# A nanobody against a GAF domain protein, one trial at a time

The target is a GAF domain-containing protein from Sphingomonas, and the binder is a nanobody. Each chain is numbered sequentially from its own first residue.

Target sequence: MSPHPANEAQREQAVIRSGALHATGRAELQRVVDLACETFVAPMSSVSIVFRDWQYLIATKGMKAGVYRRSTSFCGHAIMAPDTTFCVPDATRDPRFAGNPVVTDGMELRFYAGAPIIDDHGLPLGTICVIDVEPREPISPSEAQCLETLAADIMAIFHRHALVPTGEPV

Starting binder sequence: QVQLAESGGGLVQPGGSLRLSCSASGGIGGIAIMGWYRQAPGKQRELVASIFEGLFVATNYADSVKGRFTISRDNVEKRVYLEMNNLKPEDTAVYYCNAIDPYGEYWGQGTQVTVSS

Predicted structure:
Amino acid sequence: MSPHPANEAQREQAVIRSGALHATGRAELQRVVDLACETFVAPMSSVSIVFRDWQYLIATKGMKAGVYRRSTSFCGHAIMAPDTTFCVPDATRDPRFAGNPVVTDGMELRFYAGAPIIDDHGLPLGTICVIDVEPREPISPSEAQCLETLAADIMAIFHRHALVPTGEPV
Amino acid sequence: QVQLAESGGGLVQPGGSLRLSCSASGGIGGIAIMGWYRQAPGKQRELVASIFEGLFVATNYADSVKGRFTISRDNVEKRVYLEMNNLKPEDTAVYYCNAIDPYGEYWGQGTQVTVSS
């Protein structure tokens, strides 16, 4: 079961304010997951938004978009350390995930690397991730930087498509 | 601010049916998440059903209502509905419409559903 961060109420409001759940910018988000698959030579990628008990896969490559339970998610773990890219090199050897349905059946996930999507206040909304059915070496610092750059690009997409808050007159 | 208006609550016998309806000021266009929560006396408010209509359409249900309740969204009538069939006394609660847009989360005033045995 994935943990909840201490600031969960603030994080929920950040997700709402971001507009991420309204899926604006669909073509731009699709380009990000396509680029992630190409860059990492990975069969699967997703942009996943964590909200309450669910993860919303709002853009995907090589996997189904949809709404899935947060409790069995990898991204629910990834958002717990918002300053770092979360990496599981072989999910069958990780006690947190070895019994997970996406590892033991269905997708047969082995490798996961996901960078948290961080808002202007340091609050993680979800992740951009790459996934493989084969184990890999732990993600390198340069590979982590790549995912973190894609996460920042996603946040910029959300900013461009969110309803802009009224600023105070100068 | 979005204001939500519920209708369709009432008193019904066990095994009966009700249809709840919810509308939003300014319409439901641009609202990707709408749903129904309920709160019985002495209990926490709980999700009953939600409908996500963004890049794709998805519905979620509480386990206690699966197969009996159906959430739907009608973009022509600009409403969200909860069809409640085979009602049980444990379904008795105040039912609240819920909506989430980029500016915030909104709640209706609630409508009472009473299933008397």

None of these binders was made or tested in a laboratory: the structures and the binding effects alike are computed predictions.

## Three binder loops on the target surface

Trial 1 combined F56M + I100V + G104W in the binder. Compared with the parent sequence, the trio was predicted to produce much looser binding, so the parent sequence was kept. F56, in the second variable loop (CDR2), had rested against A65, G66 and V67 of the target. I100, in the third loop (CDR3), had lain against I16 and F51, with a backbone H-bond to H22, while G104 had only brushed I16. The model found no dependable placement for the variant, so its new contacts are unknown. Methionine lacks the flat aromatic ring of phenylalanine, which may have mattered at 56, but the three mutations were not separated.

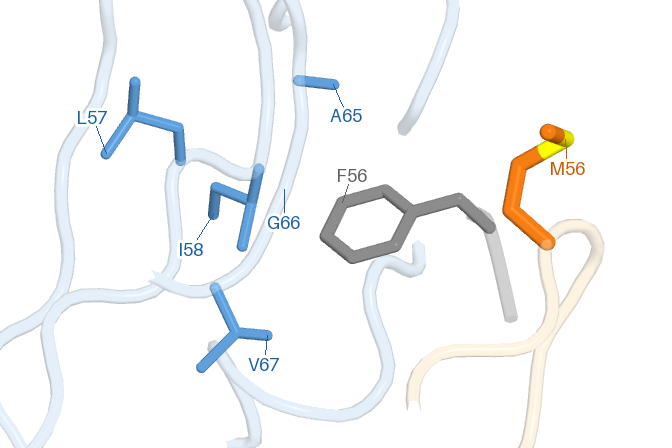
Close-up of F56M, with the old side chain in gray and the new one in orange, laid onto the earlier design's pose beside target residues A65, G66 and V67 in blue. Each close-up shows one of several predicted models, with close polar atoms joined by dashes; the discussion ignores those that don't recur across predictions.

Trial 2 combined I33W + L55I + Y103N on the binder. Predicted binding was far down against the parent sequence, which again stayed in place. I33, in the first variable loop (CDR1), had been tucked against target residues L21 and Y56. L55 in CDR2 had touched R26, and Y103 in CDR3 had no lasting contact. Once more the variant could not be placed with confidence. Tryptophan is much bulkier than isoleucine and may not have fitted beside L21 and Y56, though this trial cannot isolate it.

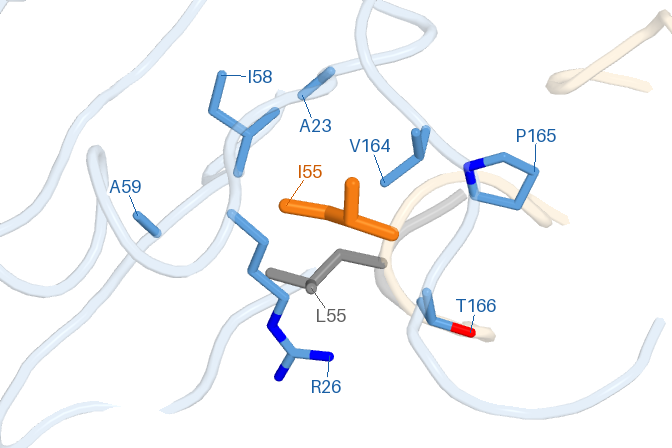
Close-up of L55I beside target residues R26, I58 and P165.

Trial 3 combined G30S + F52N + Y103H. With these mutations, the binder's hold on the target was predicted to loosen greatly, and the parent sequence was retained. G30 in CDR1 had made a backbone H-bond to H22 of the target. F52 in CDR2 had covered L21 and Y56, and Y103 had made no steady contact. No trustworthy arrangement emerged for the variant. Asparagine is polar and smaller than phenylalanine, so F52N plausibly gave up nonpolar contact with L21 and Y56. The other two mutations could also have contributed.

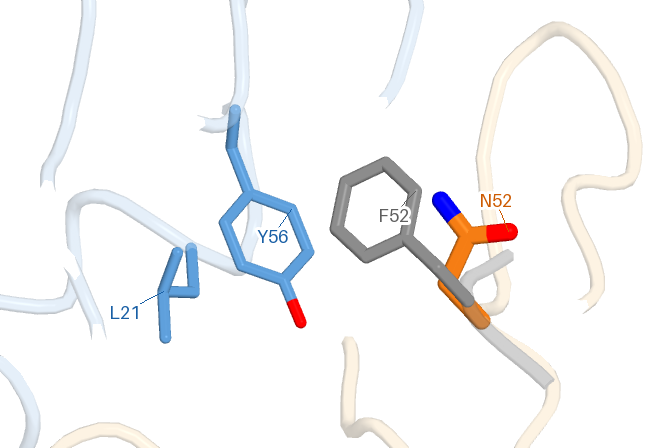
Close-up of F52N, laid onto the earlier design's pose, beside target residues L21 and Y56.

## CDR1 and CDR2 around H22, T24 and V67

Trial 4 combined A32V + L55R. As a variant of the parent sequence, it was predicted to be a stronger binder of the target, and it became the new parent. A32 in CDR1 had contacted H22 and made a backbone H-bond to it. V32 lost that bond but touched both L21 and H22. At 55, leucine's contact with R26 gave way to arginine's contacts with T24 and G25, plus a backbone H-bond to T24. Nearby, F52 gained T24 and lost L21. Leucine is nonpolar and R26 is charged, so ending that pairing may have helped. The trial does not show which mutation deserves the credit.

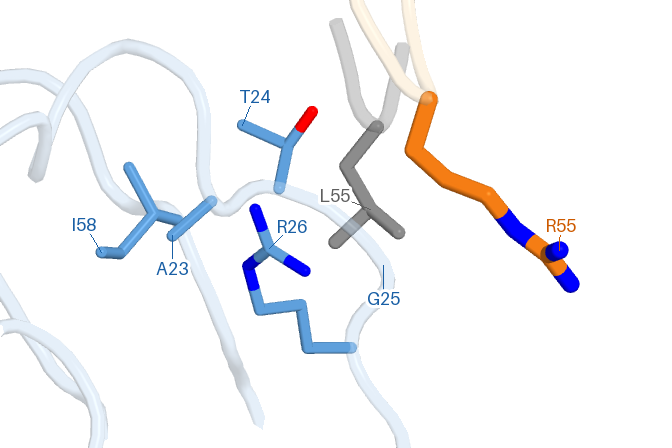
Close-up of L55R beside target residues T24, G25 and R26.

Trial 5 tested F52W alone. Once it was in the sequence, affinity was predicted to be lower, and the parent sequence stayed unchanged. F52 had been resting against T24, Y56 and V67 of the target. W52 kept all three, added I58, and formed a side-chain H-bond to the backbone of L21. Binder residues P102 and Y103 also gained contact with L163, while R55 lost its contact with T24. The longer list of contacts does not explain the drop. One possibility is that tryptophan's extra bulk disturbed the fit of CDR2.

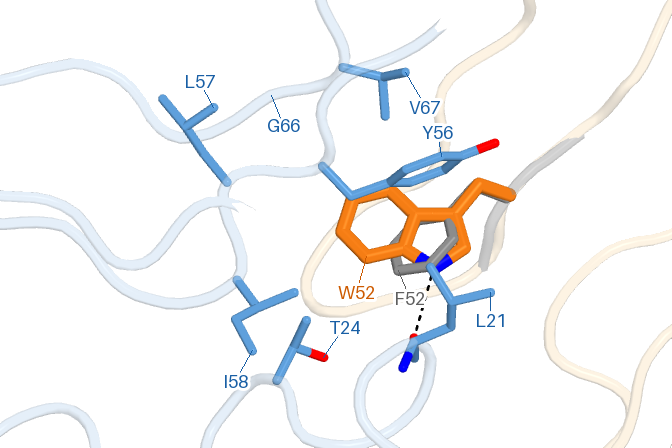
Close-up of F52W beside target residues L21, T24, Y56, I58 and V67.

Trial 6 combined V32I + I100V + Y103R. Compared with the parent sequence, this variant was predicted to produce much looser binding, and the parent sequence was carried forward. V32 had touched L21 and H22, and I100 had covered I16 and F51. Y103 had rested on P165, with a side-chain H-bond to the backbone of T166. The model could not settle the variant on the target. Valine is smaller than isoleucine, so I100V may have left I16 and F51 less well covered. That remains tentative, because all three mutations arrived together.

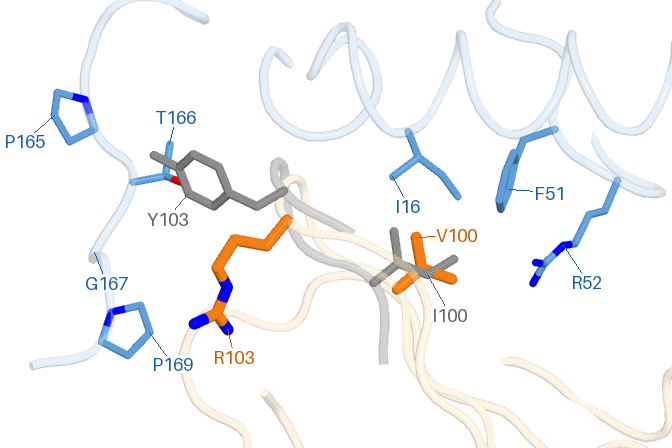
Close-up of Y103R and I100V beside target residues I16, F51, P165 and T166.

Trial 7 tested R55G alone. Predicted binding was up against the parent sequence, and the variant became the new parent. R55 had contacted T24 and G25 and made a backbone H-bond to T24. G55 did little more than graze T24. Elsewhere, Y61 gained a backbone H-bond to R69 of the target, while V32 lost contact with L21 and Y103 lost P165. The contacts given up at 55 do not explain the gain. Glycine is small and flexible, which may have let CDR2 settle more comfortably.

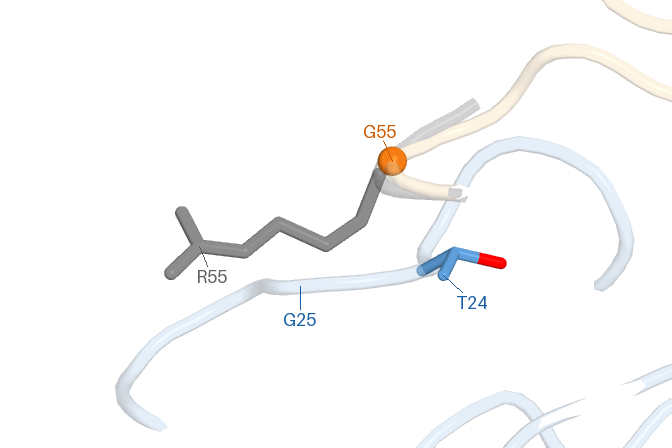
Close-up of R55G beside target residues T24 and G25.

Trial 8 tested F56R alone. With it, the binder's hold on the target was predicted to loosen greatly, and the parent sequence stayed in place. F56 had lain across T24, A65, G66 and V67 of the target. No reliable position could be modelled for the arginine variant. The likely reason is that arginine put a positive charge where an uncharged aromatic ring had covered a largely nonpolar patch. Because this was a single mutation, the predicted loss belongs to position 56 itself.

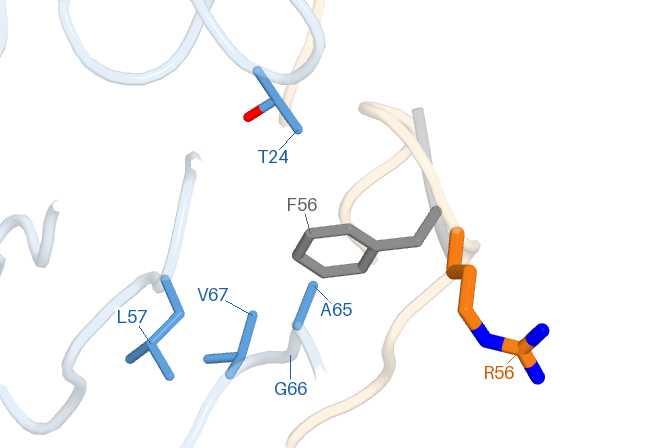
Close-up of F56R, laid onto the earlier design's pose, beside target residues T24, A65, G66 and V67.

## CDR3 near H22 and R52

Trial 9 combined I31Y + D101S + E105K. As a variant of the parent sequence, it was predicted to be a much weaker binder of the target, and the parent sequence was kept. I31 had only skimmed H22, and D101 had skimmed I16 and H22. E105 had done more, touching I16 and forming a salt bridge with R52 of the target. The modelled complex was too uncertain to read new contacts from. E105K swapped a negative charge for a positive one facing the positive R52, so repulsion is a plausible cause, although the other mutations were not ruled out.

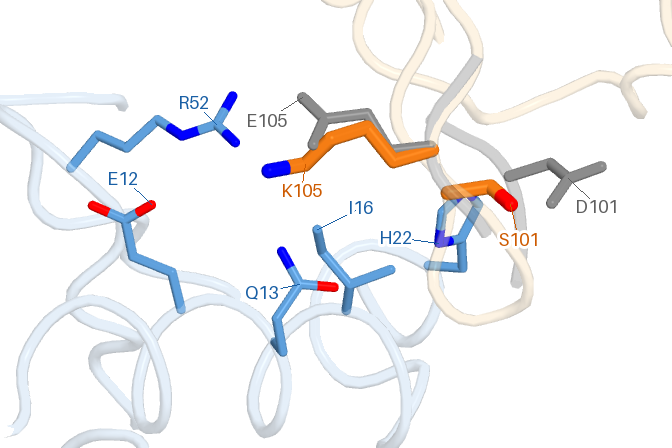
Close-up of E105K and D101S, laid onto the earlier design's pose, beside target residues Q13, I16, H22 and R52.

Trial 10 combined I33V + G54P + Y103R. Once these were in the sequence, affinity was predicted to be far lower, and the parent sequence did not change. I33 had rested against L21 and Y56. G54 in CDR2 had made a backbone H-bond to T24, and Y103 had lightly met V164 and T166. Again, the variant had no dependable pose. Proline is rigid and less able than glycine to form backbone H-bonds, so G54P may have upset the link to T24. I33V and Y103R leave that unproven.

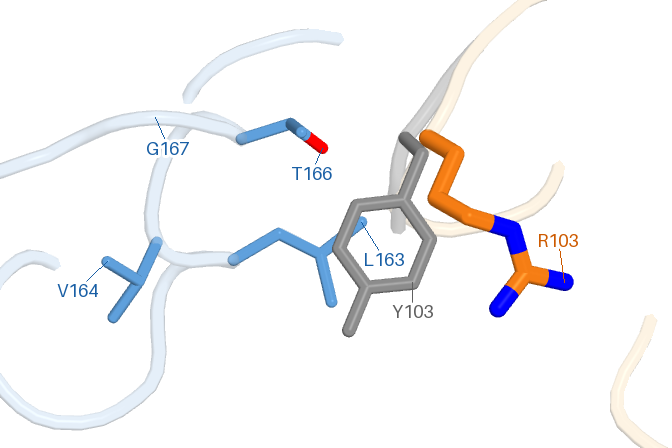
Close-up of Y103R beside target residues V164 and T166.

Trial 11 combined A58L + Y103L. Compared with the parent sequence, the pair was predicted to produce much looser binding, so the parent sequence remained. A58 in CDR2 had sat against V67 of the target, and Y103 had made only faint contact with V164 and T166. The model gave no credible docking for the variant. Leucine is considerably larger than alanine and may have crowded the space beside V67, but the trial did not test A58L by itself.

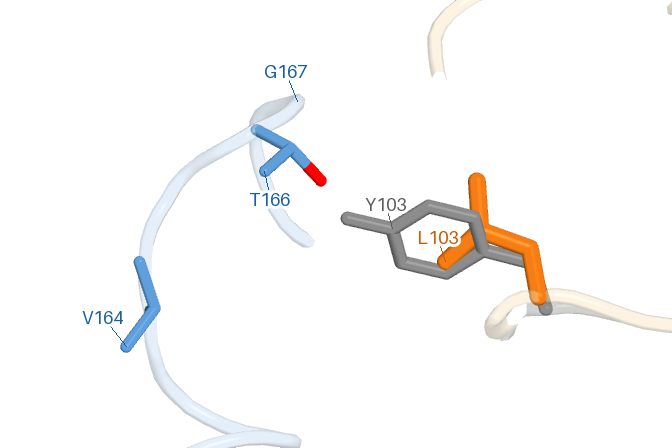
Close-up of Y103L, laid onto the earlier design's pose, beside target residues V164 and T166.

Trial 12 combined D101T + P102E + Y103R. Predicted binding was up against the parent sequence, and this variant became the new parent. T101 still brushed H22 but no longer I16. P102 had rested against H22, and E102 did the same while adding a backbone H-bond to it. R103 had no steady contact. Elsewhere, G30 gained a backbone H-bond to H22, V32 regained L21, I33 exchanged L21 for F51, and the like charges of binder K66 and target R69 were no longer close. Proline restricts backbone H-bonding, so replacing it may have favored the new bond at 102. The three mutations share the credit.

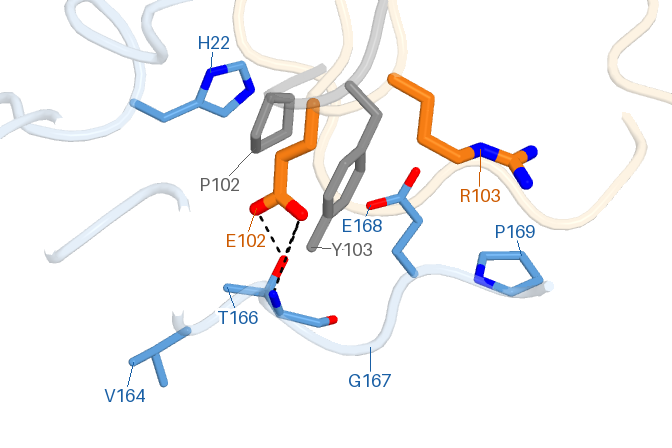
Close-up of P102E and Y103R beside target residues H22, V164 and T166.

## The CDR1 edge and the ground around L21

Trial 13 combined G29S + G30S + V57I. With these mutations, the binder's hold on the target was predicted to be about unchanged, and the parent sequence was kept. G29 had made no steady contact, and S29 only grazed T166. G30 had made a backbone H-bond to H22, whereas S30 merely brushed H22 and T166. Position 57 had no lasting contact before or after. Serine is still small, which may be why CDR1 accepted it. The level result suggests that the G30 bond was not essential, unless another mutation compensated for its loss.

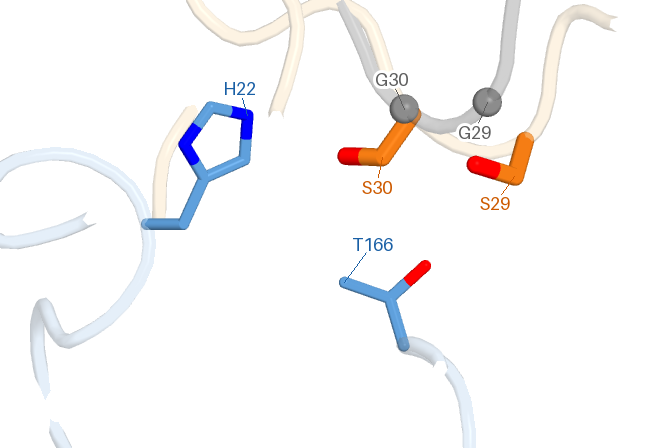
Close-up of G30S and G29S beside target residues H22 and T166.

Trial 14 combined G27S + F52L + R103H. As a variant of the parent sequence, it was predicted to be a much weaker binder of the target, and the parent sequence stayed. G27 and R103 had made no steady contact, but F52 had covered L21, T24, Y56 and V67. The variant could not be modelled in a convincing position. Leucine is nonpolar but lacks an aromatic ring, so F52L is the most plausible source of the loss, though not an isolated one.

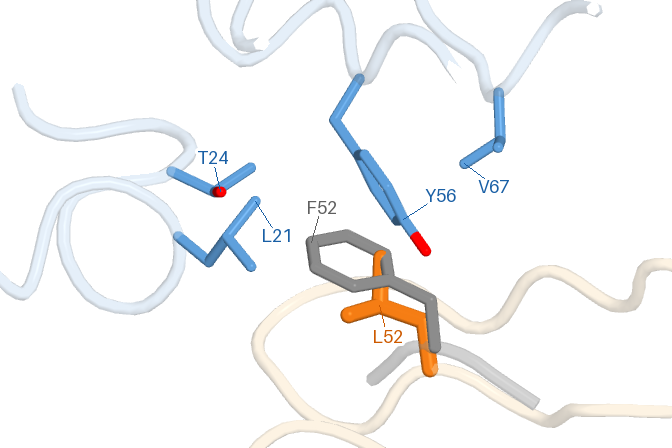
Close-up of F52L, laid onto the earlier design's pose, beside target residues L21, T24, Y56 and V67.

Trial 15 combined G54S + A58S + I100Y. Once these were in the sequence, affinity was predicted to be far lower, and the parent sequence was retained. S54 kept the backbone H-bond to T24 and added a side-chain H-bond to the backbone of L21. S58 still touched V67. I100 had rested on F51, while Y100 reached I16, L21 and F51. Meanwhile, Y37 lost its H-bond to R52, and F52 lost T24. These changes do not fully explain so large a drop. Tyrosine's greater bulk may have strained the fit around position 100.

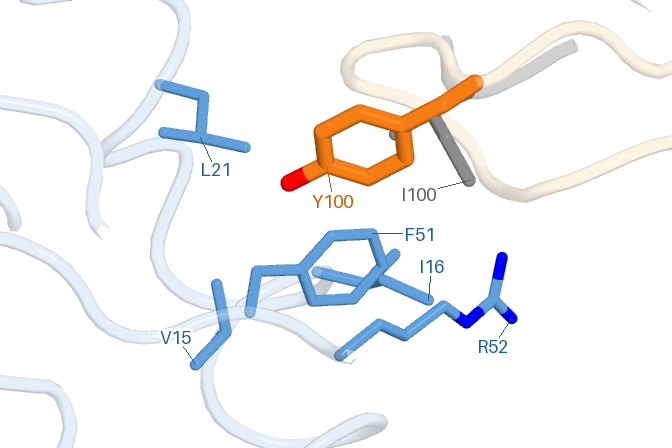
Close-up of I100Y beside target residues I16, L21, F51 and R52.

Trial 16 combined V32S + R103L. Compared with the parent sequence, the pair was predicted to produce about equivalent binding, and the parent sequence was not replaced. V32 had touched L21 and H22. S32 kept both and added backbone and side-chain H-bonds to H22. L103 gained contact with L163, whereas R103 had made no steady contact. F52 lost T24, and K66 again came close to the like-charged R69. Serine's polar group may have offset the loss of valine's nonpolar surface.

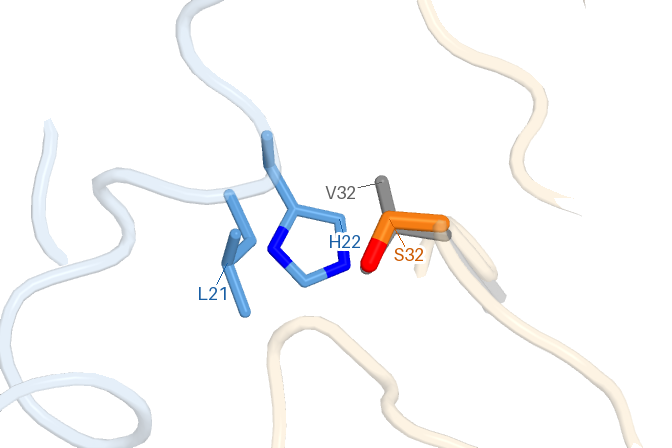
Close-up of V32S beside target residues L21 and H22.

## The best design and what this target wants

The best design was the variant from trial 12, which carries A32V + L55G + D101T + P102E + Y103R relative to the start. It was predicted to bind much more strongly than the starting sequence, with moderate confidence in its modelled interface.

Final binder sequence: QVQLAESGGGLVQPGGSLRLSCSASGGIGGIVIMGWYRQAPGKQRELVASIFEGGFVATNYADSVKGRFTISRDNVEKRVYLEMNNLKPEDTAVYYCNAITERGEYWGQGTQVTVSS

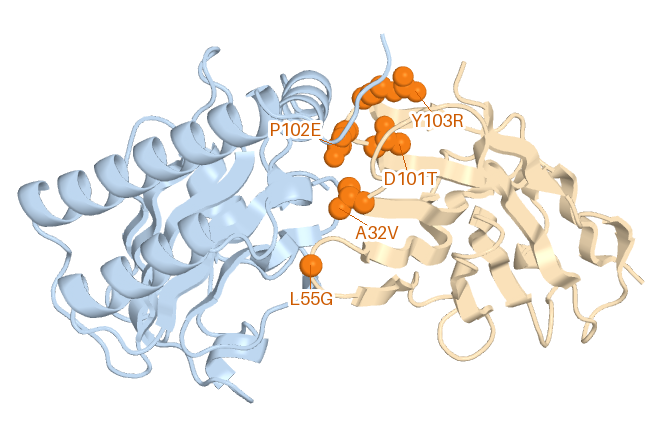
The whole final complex, with the target in pale blue, the binder in pale orange, and the side chains that differ from the start shown as orange spheres.

The predictions favor an aromatic core in CDR2. Phenylalanine at 56 covers T24, A65, G66 and V67, and the single change to arginine was predicted to be very costly. Phenylalanine at 52 covers L21, T24, Y56 and V67. Tryptophan alone weakened predicted binding there, and the variants containing asparagine or leucine fared much worse.

Around that core, small residues look safest. Glycine at 55 was predicted to beat arginine in a direct comparison. Alanine at 58 suits the space by V67, and glycine at 54 supports a backbone H-bond to T24, but the alternatives at these two positions were tried only in combinations.

Isoleucine at 33 and 100 supplies nonpolar contact, with F51 and Y56 for the first and F51 for the second. Every variant that altered either position was predicted to be much weaker, always alongside other mutations. A negative charge at 105 matches R52, and reversing it is best avoided. Glutamate at 102 appears useful beside H22, though its benefit was never isolated.

Positions 32 and 103 look more forgiving: V32S and R103L together left predicted binding about level. For a new binder, the predictions favor keeping the aromatic pair and the charge facing R52, keeping CDR2 compact around them, and exploring first at the more tolerant edges.